The binder covers a patch of 7,8-dihydroneopterin aldolase from Clostridia formed by a short helix, the strands beside it and a glycine-rich loop.

Target: MEKEDLLLVKGMQFWAKHGYFPEENTLGQRFVVDVEVSIDMSHTCTTDDLTGSLSYMDVYAIAERVATKEQYRTVQRIAQRIADEIIAAYPIKQVRVTVKKPSVAIGGIVEYSGCSIVREPQKN

Starting minibinder, 74 residues: GLSAAEREEDIRLALAYESFLEQLALMKANGASKEEIRALVEEFKAAVPVLPDEFIDSIVKRFFPHLSLYDLFV

Predicted starting complex, target first:
Amino acid sequence: MEKEDLLLVKGMQFWAKHGYFPEENTLGQRFVVDVEVSIDMSHTCTTDDLTGSLSYMDVYAIAERVATKEQYRTVQRIAQRIADEIIAAYPIKQVRVTVKKPSVAIGGIVEYSGCSIVREPQKN
Amino acid sequence: GLSAAEREEDIRLALAYESFLEQLALMKANGASKEEIRALVEEFKAAVPVLPDEFIDSIVKRFFPHLSLYDLFV
Repeated sequence: MEKEDLLLVKGMQFWAKHGYFPEENTLGQRFVVDVEVSIDMSHTCTTDDLTGSLSYMDVYAIAERVATKEQYRTVQRIAQRIADEIIAAYPIKQVRVTVKKPSVAIGGIVEYSGCSIVREPQKN
Repeated sequence: GLSAAEREEDIRLALAYESFLEQLALMKANGASKEEIRALVEEFKAAVPVLPDEFIDSIVKRFFPHLSLYDLFV
């Protein structure tokens, strides 16, 4: 069993019009995104130098662009898009993306609904 | 992109929708009357005139499956 360093950007909030119901596409709602990136941080940890490394600002920029400049019907698709963009831009080991809807017309009281997916760079 | 006024309007609409869903969920949990639900729907319709009644009816039915907008206003 191996422990992995994690870069964390959690609780990112975006107002957007994603959704499977047409009222969601018209009115919009808040989405909350958590990203956890498995990446070796030993260099930065020992040298205090972030040059050339993935930063939390880079992760936020990707999440913001996908969440606010694209539109999808499902939280699963949003999560996949964010994962794809991170994997495409940075040589990471693994990424977990969680997308939550705190306001959901589910017919009862819930804190949120959402999904959490894990993705790794693909090899051919 | 969007003007500041357009972005403010988008956020206002989203907040109104979120508030509506939260209040419907609480009304269901607390056994709200038809009159209370009607008042909430009237407030929501005024806040989001862009949204057709059929979508509002669909939202309300997810919390109160046997209730239509017609029933609320008759």

Every structure and binding outcome here is a prediction from a computed model, not a measurement. All mutations are in the binder, and each mutant is compared with the working design, the best so far.

Problem: Is alanine 14 to tyrosine, with arginine 62 to phenylalanine, likely to gain or lose affinity?

Solution: Likely to lose a great deal, with no reliable pose. Binder Ala14 sits against target Trp15 and Gly28, where a ring may not fit, and phenylalanine cannot keep Arg62's salt bridge to target Glu23.

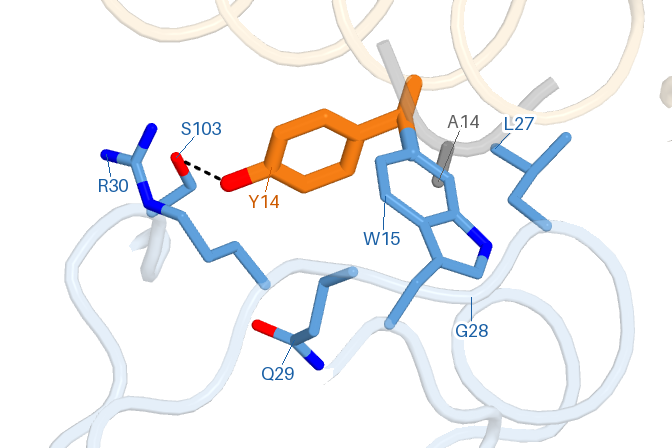
Alanine 14 to tyrosine near target Trp15 and Gly28, with the old side chain gray, the new orange and the target blue. Dashes in these pictures mark polar contacts in a single prediction; the text counts only contacts that most of the models share.

Problem: What's the binding outcome of glutamate 18 to threonine plus phenylalanine 63 to alanine?

Solution: A predicted reduction. Threonine loses the first helix's hydrogen bond to the target's Arg30 backbone, while alanine, in the third helix, leaves target Ala105 and only grazes Gly107.

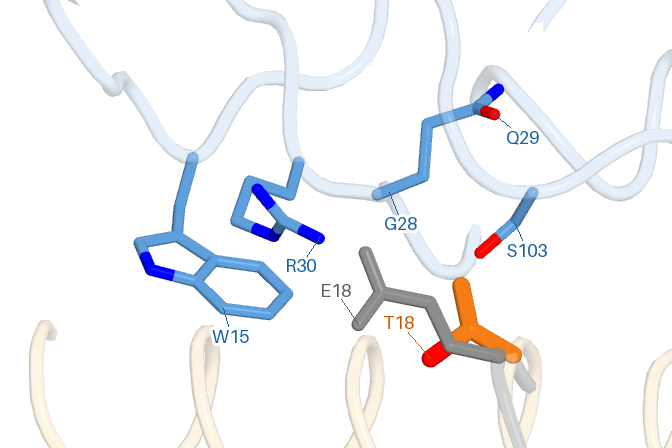
Glutamate 18 to threonine near target Gln29 and Arg30.

Problem: Assume glutamate 18 to aspartate and lysine 28 to alanine. Does binding drop?

Solution: Yes, it is predicted to. Aspartate hydrogen-bonds to target Ser103 but seems too short to reach Arg30, and alanine gives up the bond to the target's Gly107 backbone.

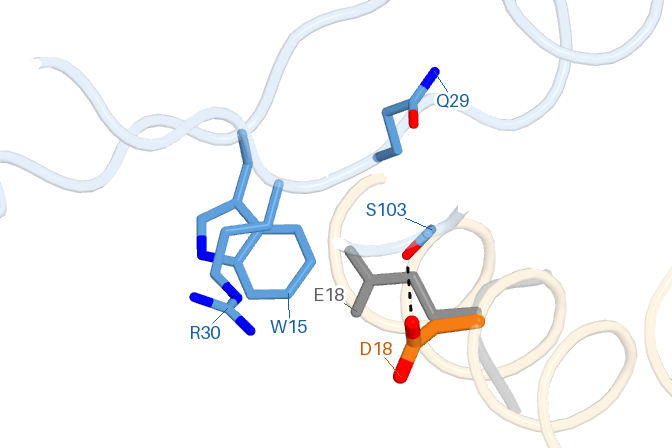
Glutamate 18 to aspartate near target Arg30 and Ser103.

Problem: Do glutamate 18 to leucine, leucine 51 to phenylalanine and phenylalanine 63 to tyrosine gain or lose affinity?

Solution: They likely lose heavily, and placement is uncertain. Leucine's side chain cannot hydrogen-bond to target Arg30, though either enlarged residue could also be responsible.

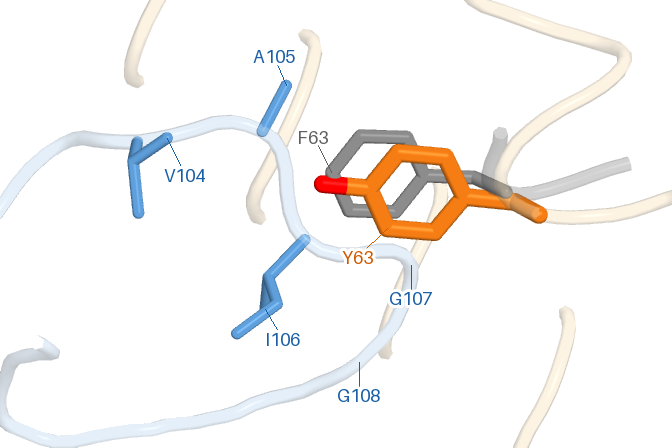
Phenylalanine 63 to tyrosine near target Ala105 and Gly107.

Problem: What comes of leucine 13 to tyrosine, leucine 21 to valine and phenylalanine 55 to lysine?

Solution: Weaker predicted binding. Valine keeps target Ala105 but loses Ser103 and Val104. Tyrosine and lysine retain their contacts with target Leu27 and Pro22, respectively.

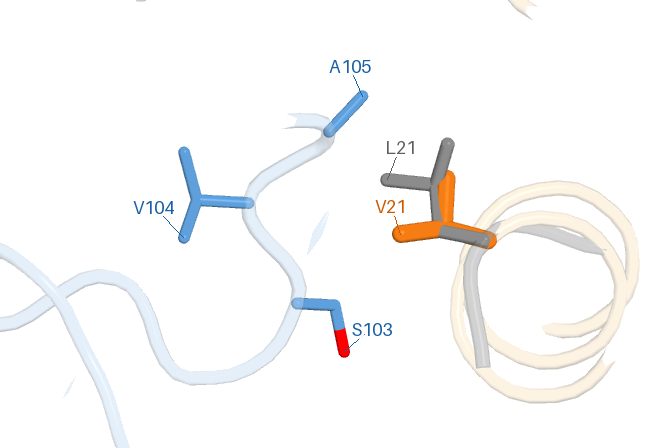
Leucine 21 to valine near target Ser103, Val104 and Ala105.

Problem: Assume leucine 21 to valine and phenylalanine 55 to glutamate. Does binding drop?

Solution: No, it's predicted to rise, and this becomes the working design. The contacts hardly explain it, since glutamate still touches target Pro22 but nears the like-charged Glu23. Valine behaves as before, which points to Tyr13 or Lys55 as the previous mutant's liability.

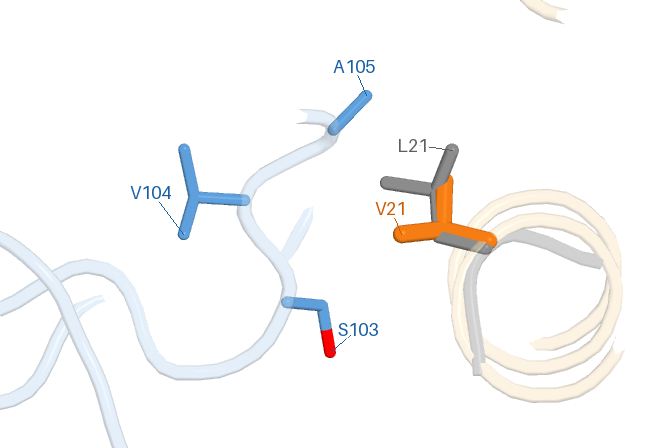
Leucine 21 to valine beside target Ser103 to Ala105.

Problem: Is aspartate 10 to arginine, with leucine 26 to phenylalanine, likely to gain or lose affinity?

Solution: Likely to lose sharply, with no dependable pose. Binder Leu26 only brushes target Ile109, so the stronger suspect is arginine, which replaces a salt bridge to target Lys17 with probable repulsion.

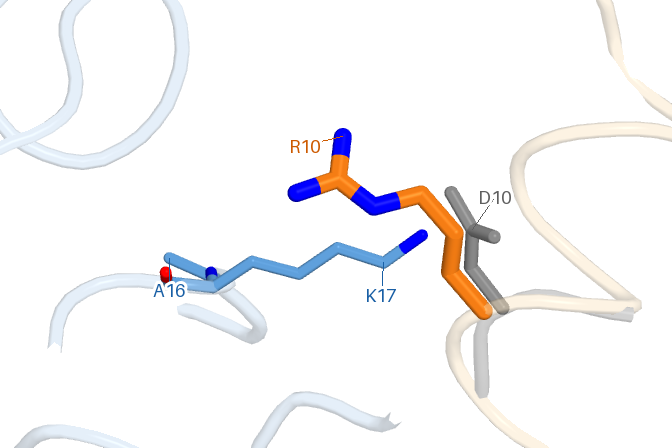
Aspartate 10 to arginine near target Lys17, overlaid on the earlier pose.

Problem: What's the outcome of isoleucine 11 to leucine, leucine 13 to asparagine and glutamate 18 to threonine?

Solution: A large predicted reduction. Leucine and asparagine keep target Trp15 and Leu27, respectively, but threonine loses Trp15, Gln29 and the Arg30 bond, a plausible cause.

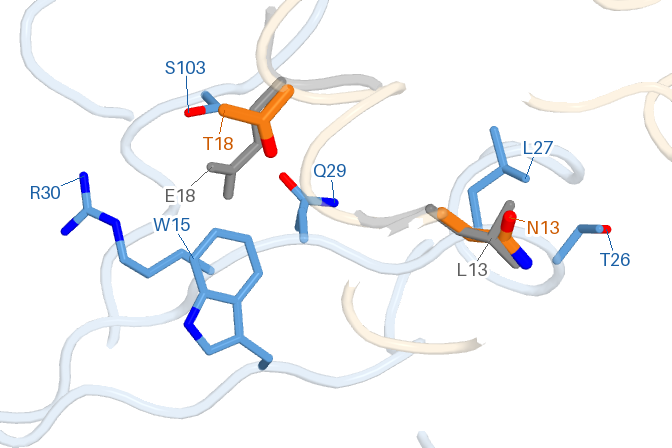
Glutamate 18 to threonine and leucine 13 to asparagine near target Leu27 and Arg30.

Problem: Assume isoleucine 11 to leucine, leucine 13 to glutamine and glutamate 55 to tryptophan. Does binding drop?

Solution: No, it's predicted to rise, and all three carry forward. Tryptophan lies against target Pro22 and Glu23, plausibly helping by adding surface and removing repulsion. The other two preserve their contacts.

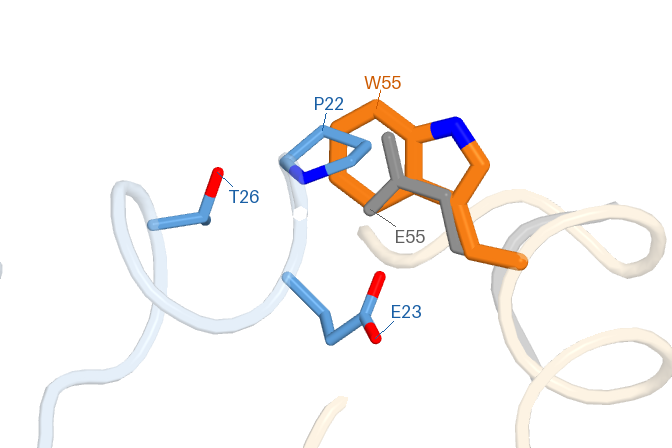
Glutamate 55 to tryptophan near target Pro22 and Glu23.

Problem: Do tyrosine 17 to tryptophan and isoleucine 59 to threonine gain or lose affinity?

Solution: They likely lose substantially. Tryptophan keeps target Glu23 and Leu27 but drops Glu24 and Gln29, suggesting a poorer fit. Threonine trades packing on Glu23 for a hydrogen bond.

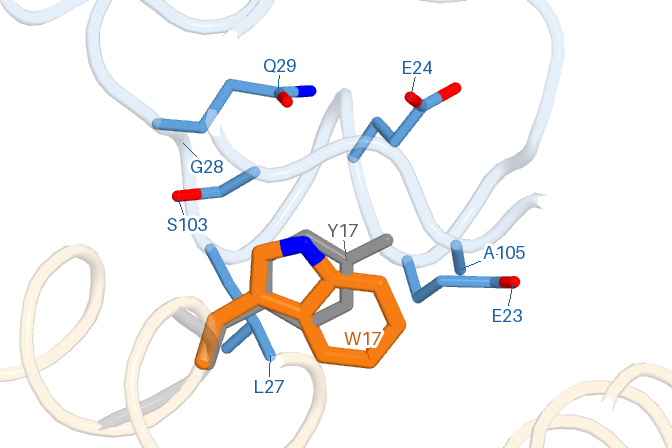
Tyrosine 17 to tryptophan near target Glu24, Leu27 and Gln29.

Problem: What comes of isoleucine 59 to asparagine plus arginine 62 to phenylalanine?

Solution: A steep predicted reduction, with placement unresolved. Both original residues engage target Glu23, so the pair probably sacrifices packing and a salt bridge together.

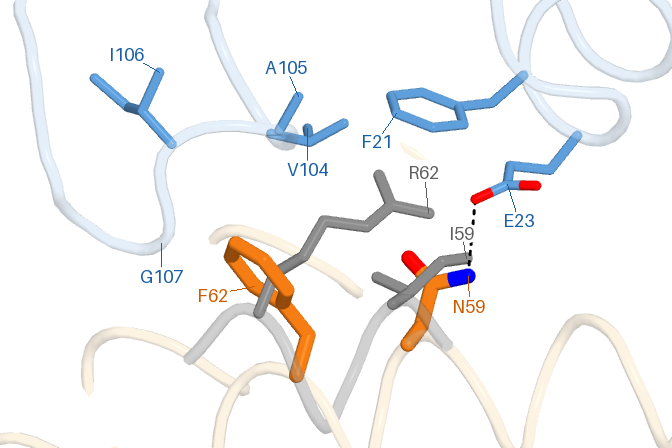
Arginine 62 to phenylalanine and isoleucine 59 to asparagine near target Phe21 and Glu23.

Problem: Assume glutamate 18 to arginine, lysine 28 to aspartate, phenylalanine 44 to valine and leucine 51 to serine. Does binding drop?

Solution: Yes, drastically in the model, which finds no convincing pose. Two hydrogen-bonding residues reverse charge, and two that cover target Leu27 shrink, so blame cannot be assigned.

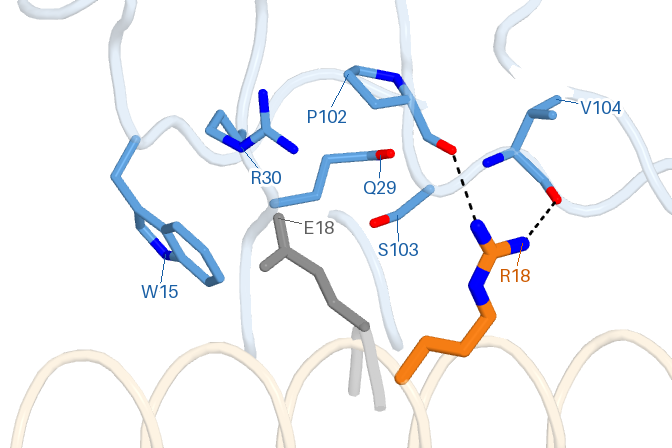
Glutamate 18 to arginine near target Gln29 and Arg30.

Problem: Do glutamate 18 to leucine, alanine 29 to methionine and leucine 51 to glutamate gain or lose affinity?

Solution: A major loss is likely, without a trustworthy pose. Beyond forfeiting the bond to target Arg30, the mutant adds bulk near target Ile109 and puts charge where the binder's loop meets greasy Leu27.

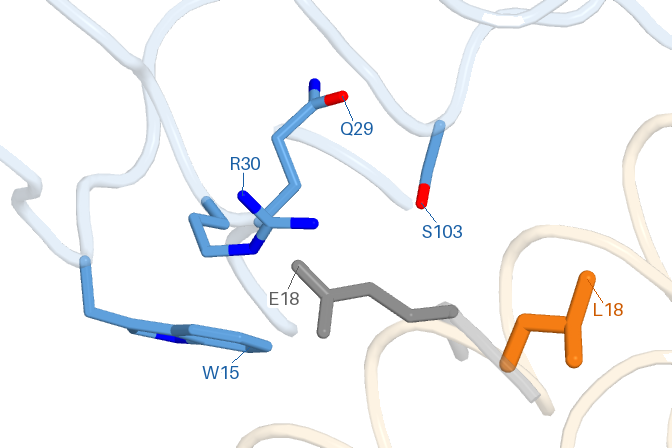
Glutamate 18 to leucine near target Arg30 and Ser103.

Problem: What's the outcome of glutamate 18 to tryptophan, lysine 28 to asparagine and phenylalanine 63 to methionine?

Solution: A large predicted reduction. Tryptophan bonds to the target's Gly28 backbone instead of Arg30, asparagine loses the Gly107 bond, and methionine stays on that loop. Binder Asp10 and Ala14 also lose their polar links, suggesting a displaced first helix.

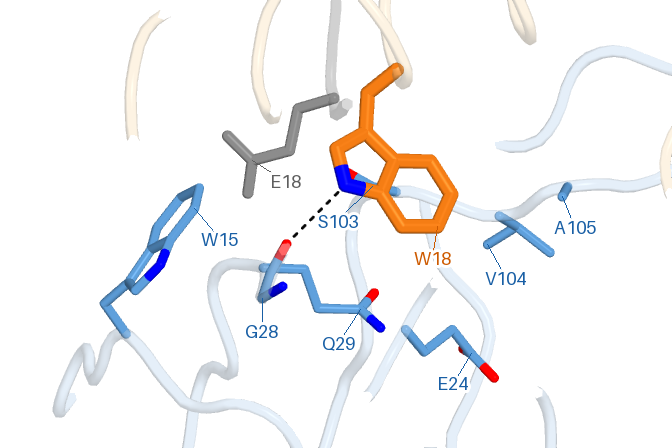
Glutamate 18 to tryptophan near target Glu24, Gly28 and Gln29.

Problem: Assume aspartate 10 to tryptophan, alanine 25 to glutamine, tryptophan 55 to phenylalanine and arginine 62 to tryptophan. Does binding drop?

Solution: Yes, a severe drop is predicted, and no firm pose emerges. The new tryptophans cannot form the salt bridges to target Lys17 and Glu23, which may be enough to explain it.

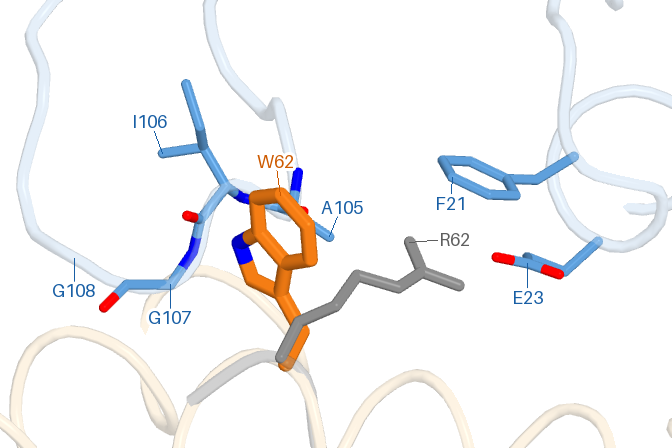
Arginine 62 to tryptophan near target Phe21 and Glu23, overlaid on the earlier pose.

Problem: Is tyrosine 17 to asparagine, with leucine 51 to arginine, likely to gain or lose affinity?

Solution: Likely to lose considerably, with placement in doubt. Both mutations put polar side chains where the binder covers target Leu27, probably leaving it poorly buried.

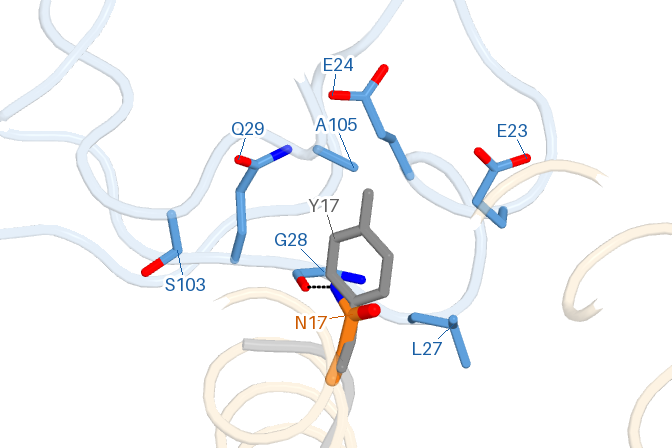
Tyrosine 17 to asparagine near target Glu23 and Leu27.

Problem: What comes of glutamate 22 to aspartate, alanine 25 to proline, valine 48 to threonine and aspartate 57 to glutamate?

Solution: A predicted improvement, and all four join the working design. Proline touches target Gly108 as well as Ile109, and binder Val21 now reaches target Ser103 and Val104, suggesting a snugger fit. Aspartate keeps a hydrogen bond to Ser103, threonine stays on target Leu27, and position 57 makes no lasting contact. No single mutation can be credited.

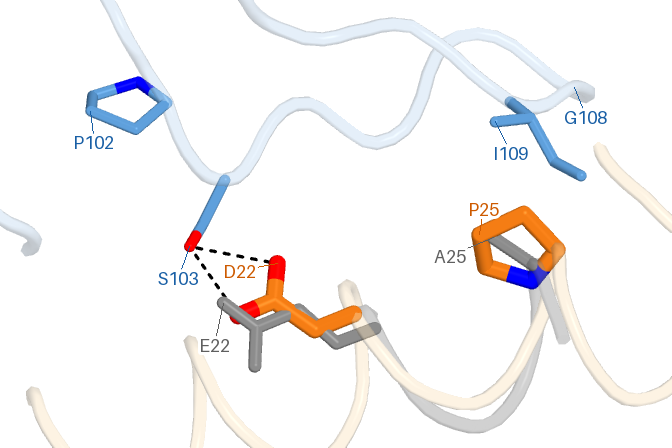
Alanine 25 to proline and glutamate 22 to aspartate near target Ser103, Gly108 and Ile109.

Problem: Assume glutamate 18 to arginine, valine 21 to alanine, proline 25 to isoleucine and isoleucine 59 to valine. Does binding drop?

Solution: Yes, it's predicted to plunge, with no credible pose. Arginine likely disrupts hydrogen bonds to target Trp15 and Arg30, while the others may loosen packing on the target's loop and Glu23.

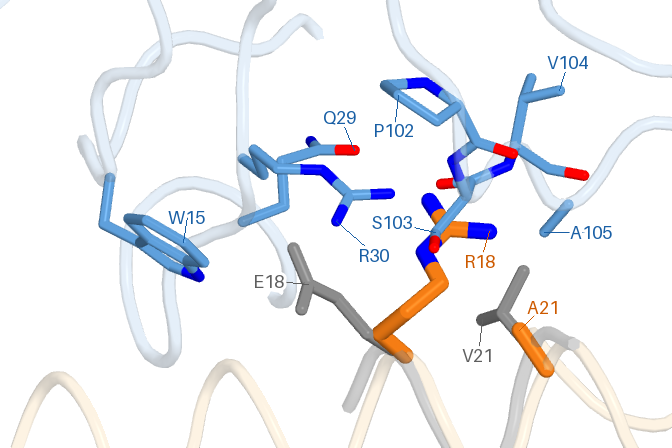
Glutamate 18 to arginine and valine 21 to alanine near target Arg30 and Val104, overlaid on the earlier pose.

The best design is the working design that gained Pro25. Its modelled interface is confident, and its predicted binding far exceeds the start's.

Final sequence: GLSAAEREEDLRQALAYESFVDQLPLMKANGASKEEIRALVEEFKAATPVLPDEWIESIVKRFFPHLSLYDLFV

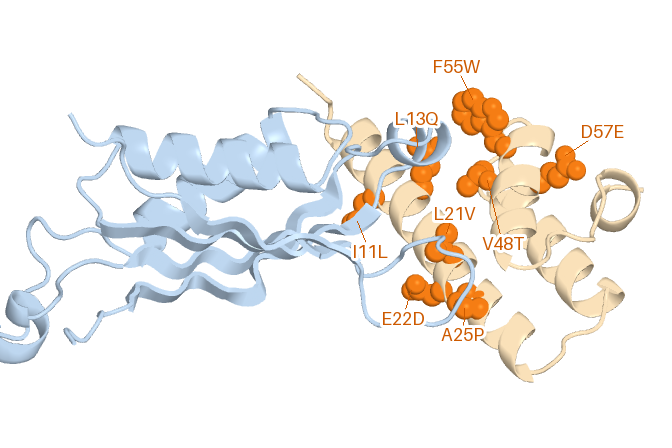
The final complex, target pale blue and binder pale orange, with changed side chains as orange spheres.

The predictions favor a binder that covers target Leu27 with Tyr17, Phe44 and Leu51, and lays Trp55 and Ile59 against the target's Pro22–Glu23 stretch. Along the target's loop from Ser103 to Ile109, they favor compact Val21 and Pro25 alongside aromatic Phe63.

Around that packing, the binder's Asp10 and Arg62 supply charges opposite to target Lys17 and Glu23, while its Glu18 and Lys28 need the reach to hydrogen-bond to the target backbone. Every mutant that replaces Glu18 fares worse, though each carries other mutations too. The models likewise argue against removing either salt bridge, crowding binder Ala14, or placing charge at binder position 51.